The target was a bacterial cupin: MDIKNYFVNSEIKTKDFGNGIRRKILSYNDNLMIVEVYFDENAEMEVHAHPHEQITYIIEGEFEFNIDGNKRICKPGDSTYKQANIKHGAVCRKKGKLIDIFTPCRQDFLDKQ

The starting antibody Fv, numbered sequentially along each chain, was: VH: EVKLEESGGGLVQPGGSMKLSCAASGFMVNMYSLDWVRQSPEKGLEWVAEIRYKDDEIATNYAESVKGRFTISRDDSRSVVYLQMNNLKPEDTGIYYCTGPFDFYWGQGTTLTVSS VL: DIVLTQSPASLAVSLGQRATISCRASESVKDETIQQLNWFQQKAGQPPKFLIYAAKRLLSGVPARFSGSGSGTDFSLIIHPVEEDDTAVYFCQQVKKLPITFGGGTKLEIK

Predicted starting complex, target first:
Amino acid sequence: MDIKNYFVNSEIKTKDFGNGIRRKILSYNDNLMIVEVYFDENAEMEVHAHPHEQITYIIEGEFEFNIDGNKRICKPGDSTYKQANIKHGAVCRKKGKLIDIFTPCRQDFLDKQ
Amino acid sequence: EVKLEESGGGLVQPGGSMKLSCAASGFMVNMYSLDWVRQSPEKGLEWVAEIRYKDDEIATNYAESVKGRFTISRDDSRSVVYLQMNNLKPEDTGIYYCTGPFDFYWGQGTTLTVSS
Amino acid sequence: DIVLTQSPASLAVSLGQRATISCRASESVKDETIQQLNWFQQKAGQPPKFLIYAAKRLLSGVPARFSGSGSGTDFSLIIHPVEEDDTAVYFCQQVKKLPITFGGGTKLEIK
Repeated sequence: MDIKNYFVNSEIKTKDFGNGIRRKILSYNDNLMIVEVYFDENAEMEVHAHPHEQITYIIEGEFEFNIDGNKRICKPGDSTYKQANIKHGAVCRKKGKLIDIFTPCRQDFLDKQ
Repeated sequence: EVKLEESGGGLVQPGGSMKLSCAASGFMVNMYSLDWVRQSPEKGLEWVAEIRYKDDEIATNYAESVKGRFTISRDDSRSVVYLQMNNLKPEDTGIYYCTGPFDFYWGQGTTLTVSS
Repeated sequence: DIVLTQSPASLAVSLGQRATISCRASESVKDETIQQLNWFQQKAGQPPKFLIYAAKRLLSGVPARFSGSGSGTDFSLIIHPVEEDDTAVYFCQQVKKLPITFGGGTKLEIK
């Protein structure tokens, strides 16, 4: 059984949710997932929680994160850590792009085949 | 807290119609696929239909046994998913669950009985 | 369609012992990245509750005494040590290929 090691960004379809957020699922297995997320200015990822641990890294733009009620502005090069089940959300203040890394894999981002 | 709440079940005669609703909250509903799954003593758990978010190339999928009779739809502004069921048959009898994201969450179910 | 066959149909296990539930698929449920097999628990009068995805990954909040194993076509759900709260029917589900299908269930009782 061959393990997929290479995920070519230009071959991956961007999902546009119609709310100012677009997501591209990059590489993953059952334990790890990395995604690229694009936000229009003022687009909001509402406060939510999930069992996965998450790291976010800011590539472009400016984001106000709300992690367990603590709000902070993150700029390119900044990162956040979210432990399992912690409430978190973000508002895009300047149109931008970020990377999310999850463990385990966000199966809920993958539609059933 | 993720919550899925089904409604609209009841008793209906063969050949009749019924519309189920699923009120969803606690997550950004427009970013996820949602499904209907039914359960009966005779057939166990049976996937019925899925609806993906609108920007997907394939928006809906159906089990062969319901294709042409059932229509899944969504109203993301109200965070509701619907299942319109037409030409109902006794074998459609069961508990209907709304599920998602990725069946991580299930509602309590709503019971449909198709009987004379 | 991918048919999932569970065995046994029912079992009774003493408190604190090991329960092993088998699920066999009529064809491989592995894609290039993930074993597309999930496990659910259903207690009487309740909807199914998600336990395990990707054959072996526990959903947060599921006790560590649950574990999953297997690949391709042969999978197991293992409960050790078995507790009173584990009385339920357990289902496997494949999500590799439409239509999505479930196993027939395995009823677990605690002696």

All structures and outcomes described here were predicted computationally, and none has been tested experimentally.

## Round 1: light 33 and 53

Light T33->E altered a CDR-L1 residue resting on target Y28, and light Y53->G a framework residue against target P104 and Q107. The variant's predicted engagement faded sharply, and the starting design was kept. The complex could not be modelled reliably. Losing the tyrosine ring, placing a charge beside target Y28, or both may have been responsible.

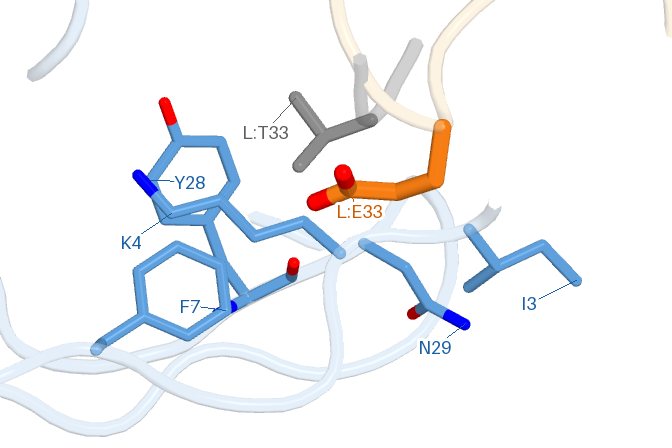
Light T33->E, overlaid on the earlier pose near target Y28 and N29, with the old side chain gray, the new one orange and target residues blue. Here and below, any dashes link polar atoms that lie close in one sampled model; the text goes by what most predictions agree on, which may be fewer bonds.

## Round 2: heavy 50

Heavy E50, in CDR-H2, only grazed target K112. Upon E50->T, the complex was predicted to form about as readily, and the mutation was not adopted. Threonine made no stable contact, suggesting that the glutamate contributed little at this stage.

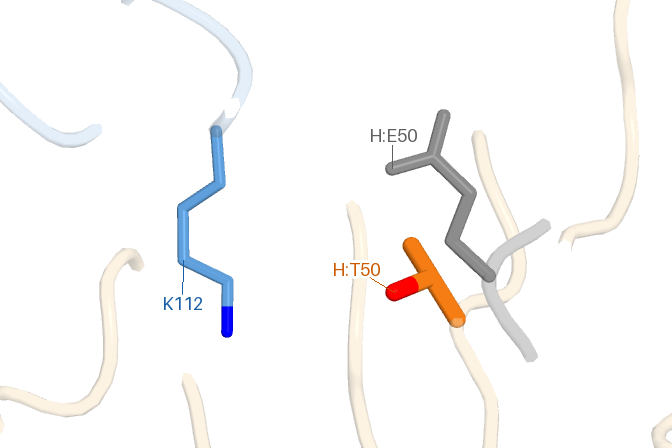
Heavy E50->T beside target K112.

## Round 3: light 33

Light T33->Y enlarged the residue resting on target Y28. Applied to the starting design, it was modelled as roughly binding-neutral and was set aside. Tyrosine reached target I3, K4 and N29 and hydrogen-bonded to the K4 backbone, but contacts lost by heavy Y32 and R52 may have offset this.

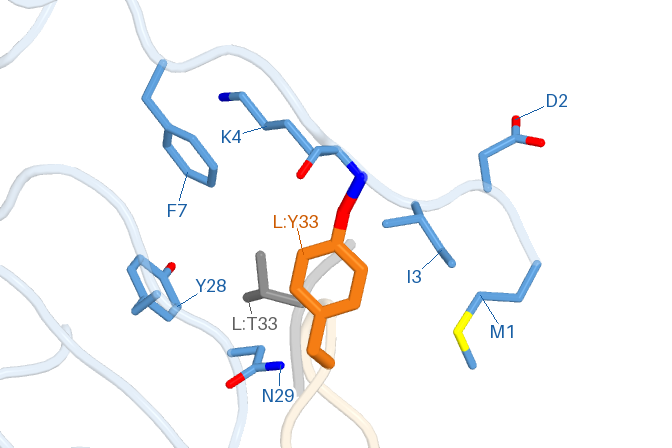
Light T33->Y among target I3, K4, Y28 and N29.

## Round 4: heavy 50 and light 53

Heavy E50->Q neutralized the residue near target K112, while light Y53->M replaced the ring against target P104 and Q107. The model suggested that affinity stayed about where it was, and neither was retained. Glutamine made no lasting contact. Methionine preserved the tyrosine's contacts and added target C105, so a large nonaromatic side chain apparently sufficed there.

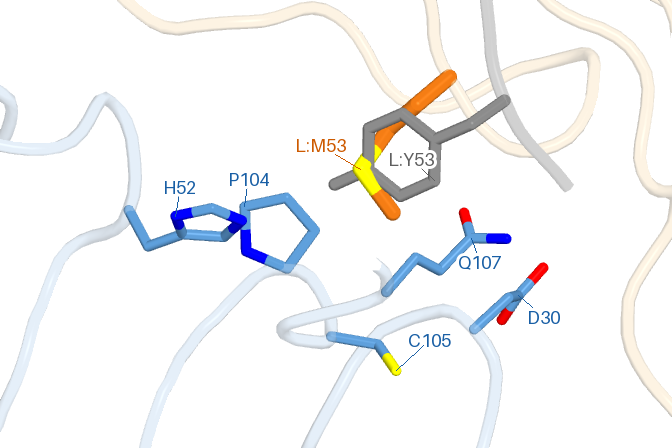
Light Y53->M with target P104, C105 and Q107.

## Round 5: heavy 28, light 32 and 95

Heavy M28->P changed a CDR-H1 residue against target M45 and E46. Light E32->R reversed a charge paired with target K4, and light V95->I enlarged a CDR-L3 residue that touched target K112 and formed a backbone hydrogen bond with Q113. Predicted binding was better than that of the starting design, and all three were carried forward.

Proline lay against target M45 and H48, while isoleucine only brushed Q107 and K112. Arginine settled against target F7 and Y28, hydrogen-bonding to the latter; its long chain and flat charged group suit aromatic surfaces. Heavy E50 also gained a salt bridge to target K112. No single mutation could be credited.

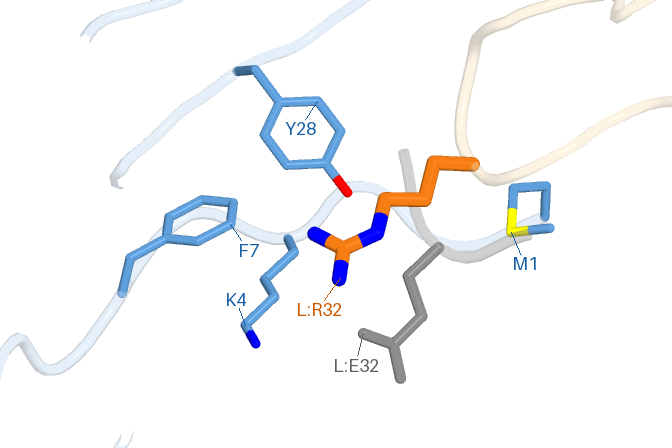
Light E32->R with target K4, F7 and Y28.

## Round 6: heavy 30 and 102

Heavy N30->F replaced a residue touching target N19, and heavy F102->A trimmed a CDR-H3 ring lying against target Q107, D108 and K112. Compared with the best design so far, the variant was predicted to bind better, and both mutations were kept. The new phenylalanine contacted target F17 as well as N19, while alanine retained only D108. Aromatic packing against F17 may have helped, as may removing a hydrophobic ring from polar surroundings.

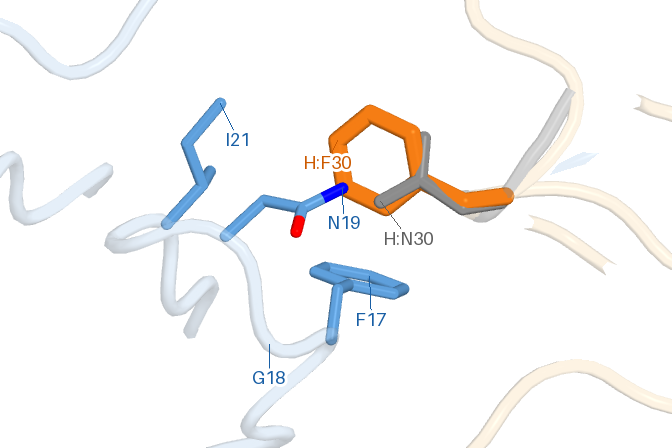
Heavy N30->F beside target F17 and N19.

## Round 7: heavy 32, light 36 and 96

Heavy Y32->S shortened a residue hydrogen-bonded to target R106. Light Q36->K altered one skirting target Q107 and L110, and light K96->Y one whose backbone bonded to target Q113. Engagement likely remained steady in the model, and the mutations were dropped. Serine lost contact and lysine stayed peripheral. Tyrosine kept the backbone bond and leaned on Q113, perhaps compensating.

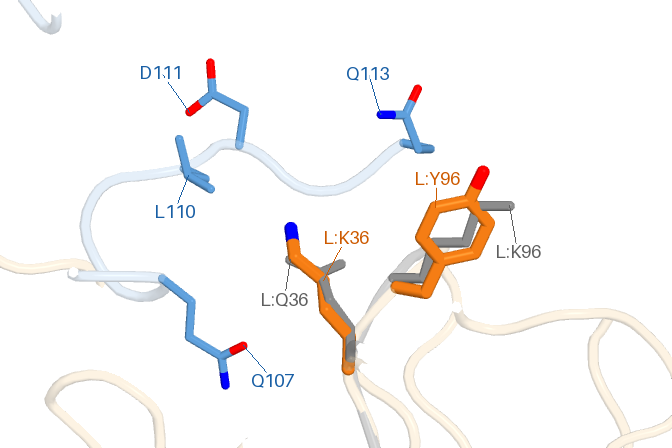
Light K96->Y and Q36->K near target Q107, L110, D111 and Q113.

## Round 8: heavy 53 and light 57

Heavy Y53, in CDR-H2, hydrogen-bonded to target K15 and D111 and lay against F17; light R57, in CDR-L2, bonded to target N31 and touched P104. Upon heavy Y53->P and light R57->H, the complex was predicted to form about as readily, and neither was adopted. Proline retained only F17, while histidine kept P104 and bonded to the target D30 backbone. New CDR-H1 contacts with target M45 and E46 may have balanced the losses.

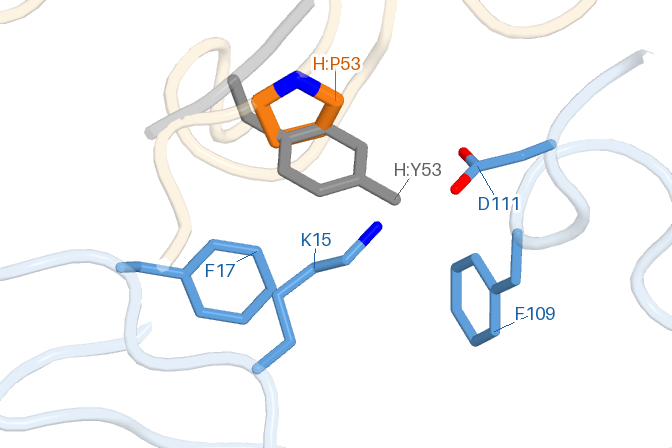
Heavy Y53->P with target K15, F17 and D111.

## Round 9: heavy 30, light 32 and 54

Heavy F30->Y added a hydroxyl to the ring against target F17 and N19. Light R32->F replaced the arginine on target F7 and Y28, and light A54->P a residue grazing target Q107. Applied to the best design so far, the combination strongly disfavored predicted binding and was rejected. Tyrosine bonded to N19 but left F17, and phenylalanine shifted to target K4. Proline's contacts with target D30 and Q107 apparently could not replace the lost aromatic packing.

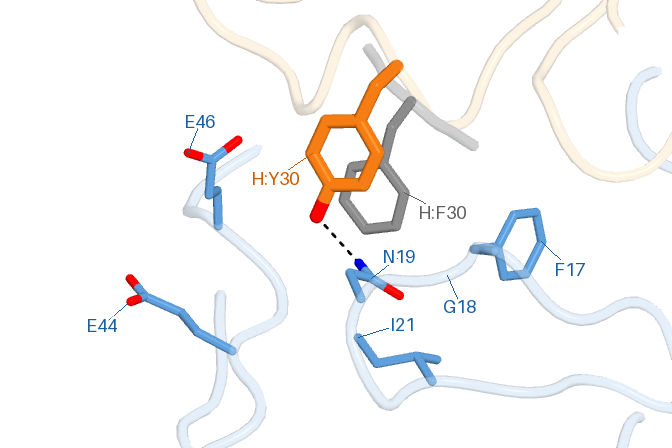
Heavy F30->Y near target F17 and N19.

## Round 10: heavy 28 and 53, light 33

Heavy P28->N altered the contact with target M45 and H48, heavy Y53->K that with target K15, F17 and D111, and light T33->H that with target N29 and D30. The model suggested much lower affinity, and the variant was discarded. Asparagine gained hydrogen bonds, and lysine paired with D111 but approached the like-charged K15. Histidine moved to target I3 and K4, while light R32 lost target F7 and its bond to Y28. Repulsion or the disturbed CDR-L1 could have been responsible.

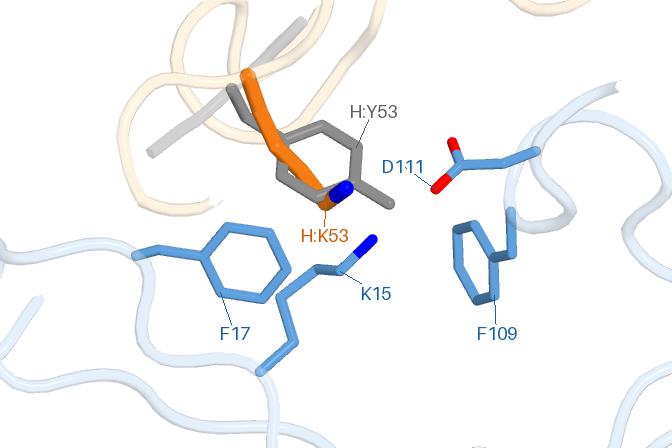
Heavy Y53->K with target K15, F17 and D111.

## Round 11: heavy 30 and light 34

Heavy F30->S removed the ring against target F17 and N19, and light I34->V shortened a residue touching target Y28, D30, C105 and Q107. Predicted binding was worse than that of the best design so far, which was retained. Serine, like tyrosine earlier, bonded to N19 but lost F17. Valine exchanged C105 and Q107 for target L110. Reduced packing at either site plausibly contributed.

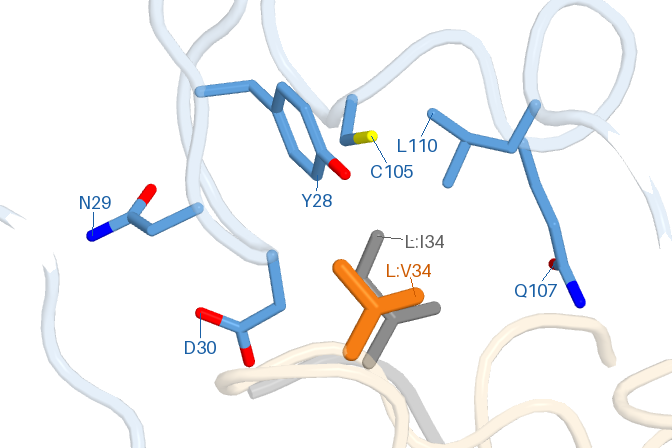
Light I34->V among target Y28, D30, C105, Q107 and L110.

## Round 12: heavy 52, light 60 and 97

Heavy R52->Y and light S60->F replaced residues hydrogen-bonded to the target K112 backbone and target N85, respectively; light K97->L changed one skimming target Q113. The variant's computed binding was judged far worse, and it was rejected. No dependable structure emerged, leaving the cause unresolved, although bulky rings may have fitted poorly at these polar contacts.

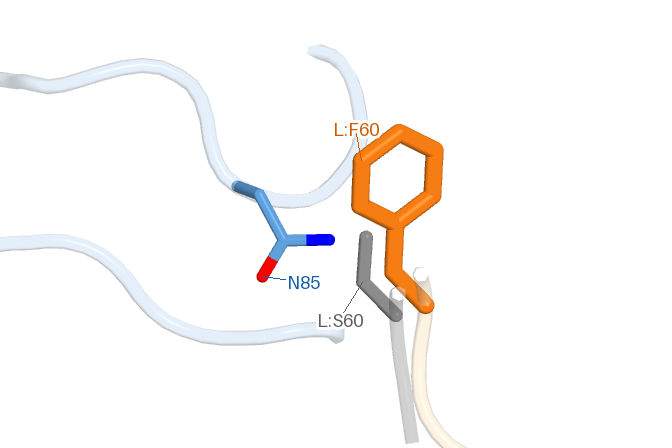
Light S60->F, overlaid on the earlier pose beside target N85.

## Round 13: heavy 104, light 32 and 57

Heavy F104->N removed a ring touching target H52. Light R32->N shortened the residue on target F7 and Y28, and light R57->K altered the contact with target N31 and P104. Predicted engagement faded, and none was kept. Lysine preserved its partners, whereas both asparagines largely lost contact, making them the likelier causes.

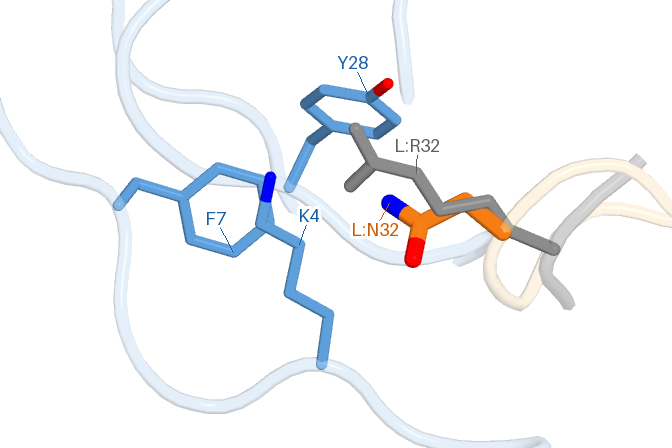
Light R32->N near target K4, F7 and Y28.

## Round 14: heavy 55 and 105, light 31

Heavy D55 touched target K15, heavy Y105 had no stable contact, and light D31 grazed target Q113. Upon heavy D55->L, heavy Y105->M and light D31->E, the complex was expected to form about as readily, and the mutations were set aside. Leucine shifted to target D16, methionine remained uninvolved, and glutamate bonded to Q113. These apparently amounted to minor exchanges.

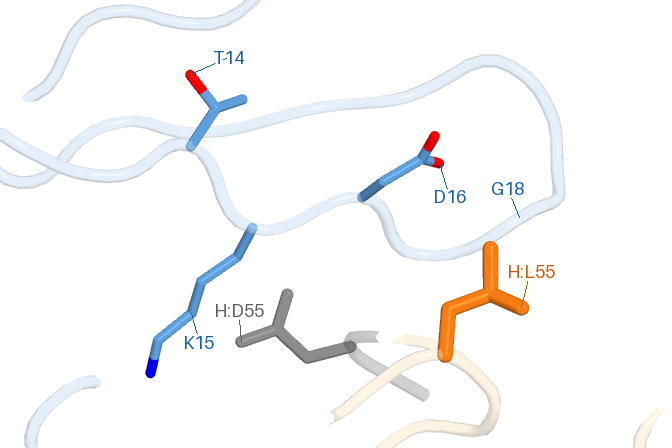
Heavy D55->L beside target K15 and D16.

## Round 15: heavy 27 and light 97

Heavy F27->W enlarged a ring brushing target E46 and H48, and light K97->H changed a residue near target Q113. Together they disfavored predicted binding and were dropped. Tryptophan remained marginal, histidine rested on Q113, and heavy Y53 lost its bond to target K15. The contacts offered no clear explanation.

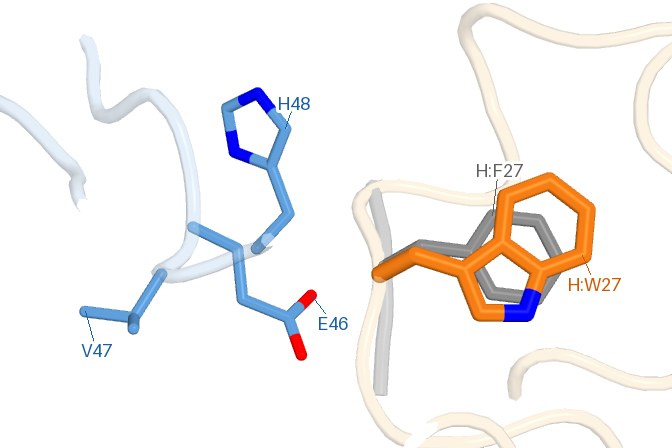
Heavy F27->W near target E46, V47 and H48.

## Round 16: heavy 53 and 101, light 57

Heavy Y53->E replaced the residue bridging target K15 and D111, heavy P101->Y one without stable contact, and light R57->H one bonded to target N31. The model suggested lower affinity, and the variant was rejected. Tyrosine reached target A49, while histidine kept only target P104. Glutamate paired with K15 but approached D111, mirroring lysine in round 10: either charge seemed to meet repulsion here, although neither was tested alone.

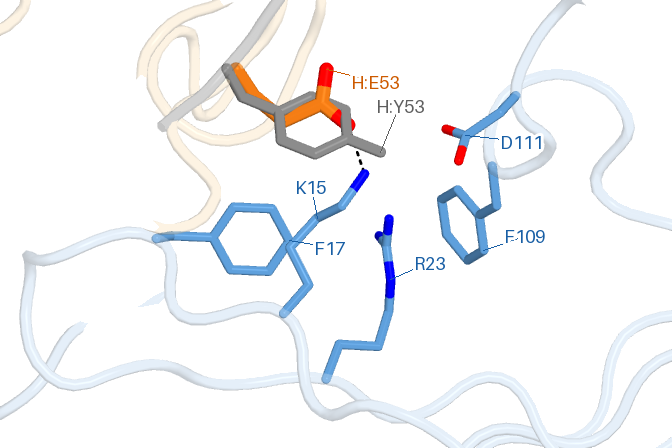
Heavy Y53->E with target K15, F17 and D111.

## Round 17: light 31

Light D31->L replaced the CDR-L1 aspartate grazing target Q113. Predicted binding was better than that of the best design so far, and the mutation was carried forward. Leucine touched target L110 and Q113 only lightly, so contacts explained little. Removing a charge near hydrophobic L110 may have helped, consistent with the lack of gain when glutamate was included in round 14.

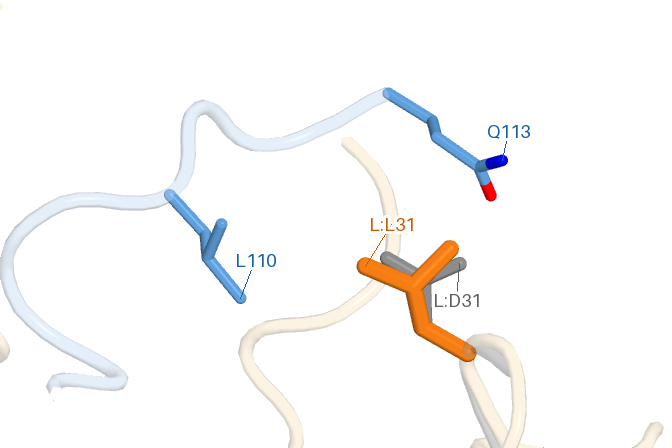
Light D31->L near target L110 and Q113.

## Round 18: light 57

Light R57->Y replaced an arginine that bonded to target N31 and the D30 backbone and touched P104. The variant's computed binding was judged worse, and arginine was retained. Tyrosine kept P104 and bonded to D30 but lost N31. Histidine had also lost N31 in round 8 without a net penalty, so tyrosine's bulk may have mattered too.

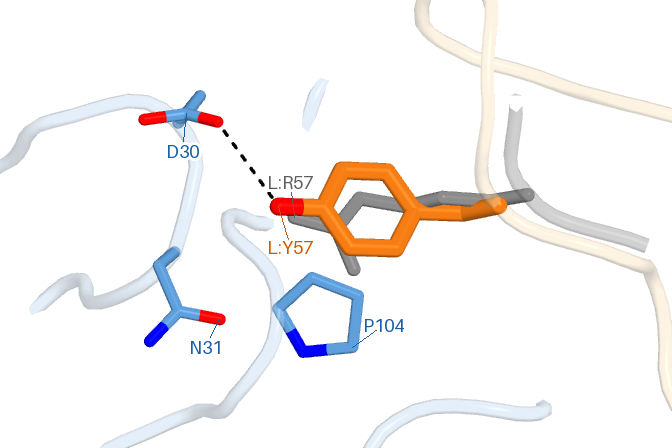
Light R57->Y with target D30, N31 and P104.

## What the predictions favored

The best design came from round 17 and was predicted to bind far better than the start. It carried heavy M28->P, N30->F and F102->A, and light D31->L, E32->R and V95->I: VH: EVKLEESGGGLVQPGGSMKLSCAASGFPVFMYSLDWVRQSPEKGLEWVAEIRYKDDEIATNYAESVKGRFTISRDDSRSVVYLQMNNLKPEDTGIYYCTGPADFYWGQGTTLTVSS VL: DIVLTQSPASLAVSLGQRATISCRASESVKLRTIQQLNWFQQKAGQPPKFLIYAAKRLLSGVPARFSGSGSGTDFSLIIHPVEEDDTAVYFCQQIKKLPITFGGGTKLEIK

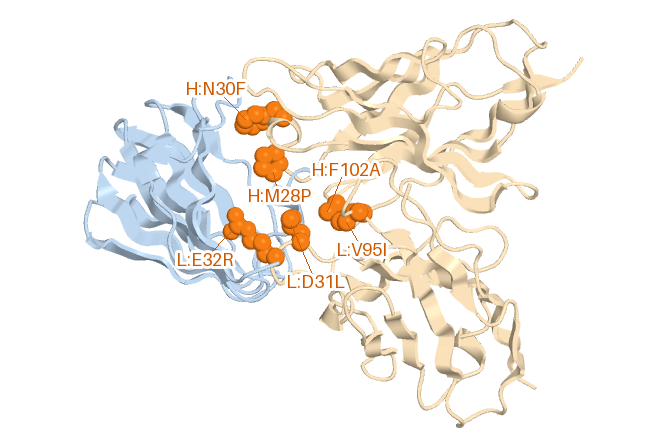
The final complex, with the target pale blue, the binder pale orange and side chains differing from the start as orange spheres.

The predictions favored nonpolar packing on target F17 and M45, supplied by heavy P28, F30 and M31, and an uncharged residue at heavy 53, between target K15 and D111. Target K112 was held by acidic heavy D35 and E50, heavy R52, and aliphatic light L98 and I100, while CDR-L3 bonded through its backbone to target Q113. Small heavy A102 sufficed at target D108.

Elsewhere, the preferred light chain placed R32 on target F7 and Y28, I34 against Y28 to D30, a large side chain at 53 against P104, R57 at D30 and N31, and leucine at 31 near L110.

Predicted losses accompanied hydroxyl-bearing residues at heavy 30, charges at heavy 53, replacement of light R32, glycine at light 53, and rings at heavy 52 and light 60. These warnings came from combined mutations and remained tentative; only tyrosine at light 57 was unfavorable in isolation.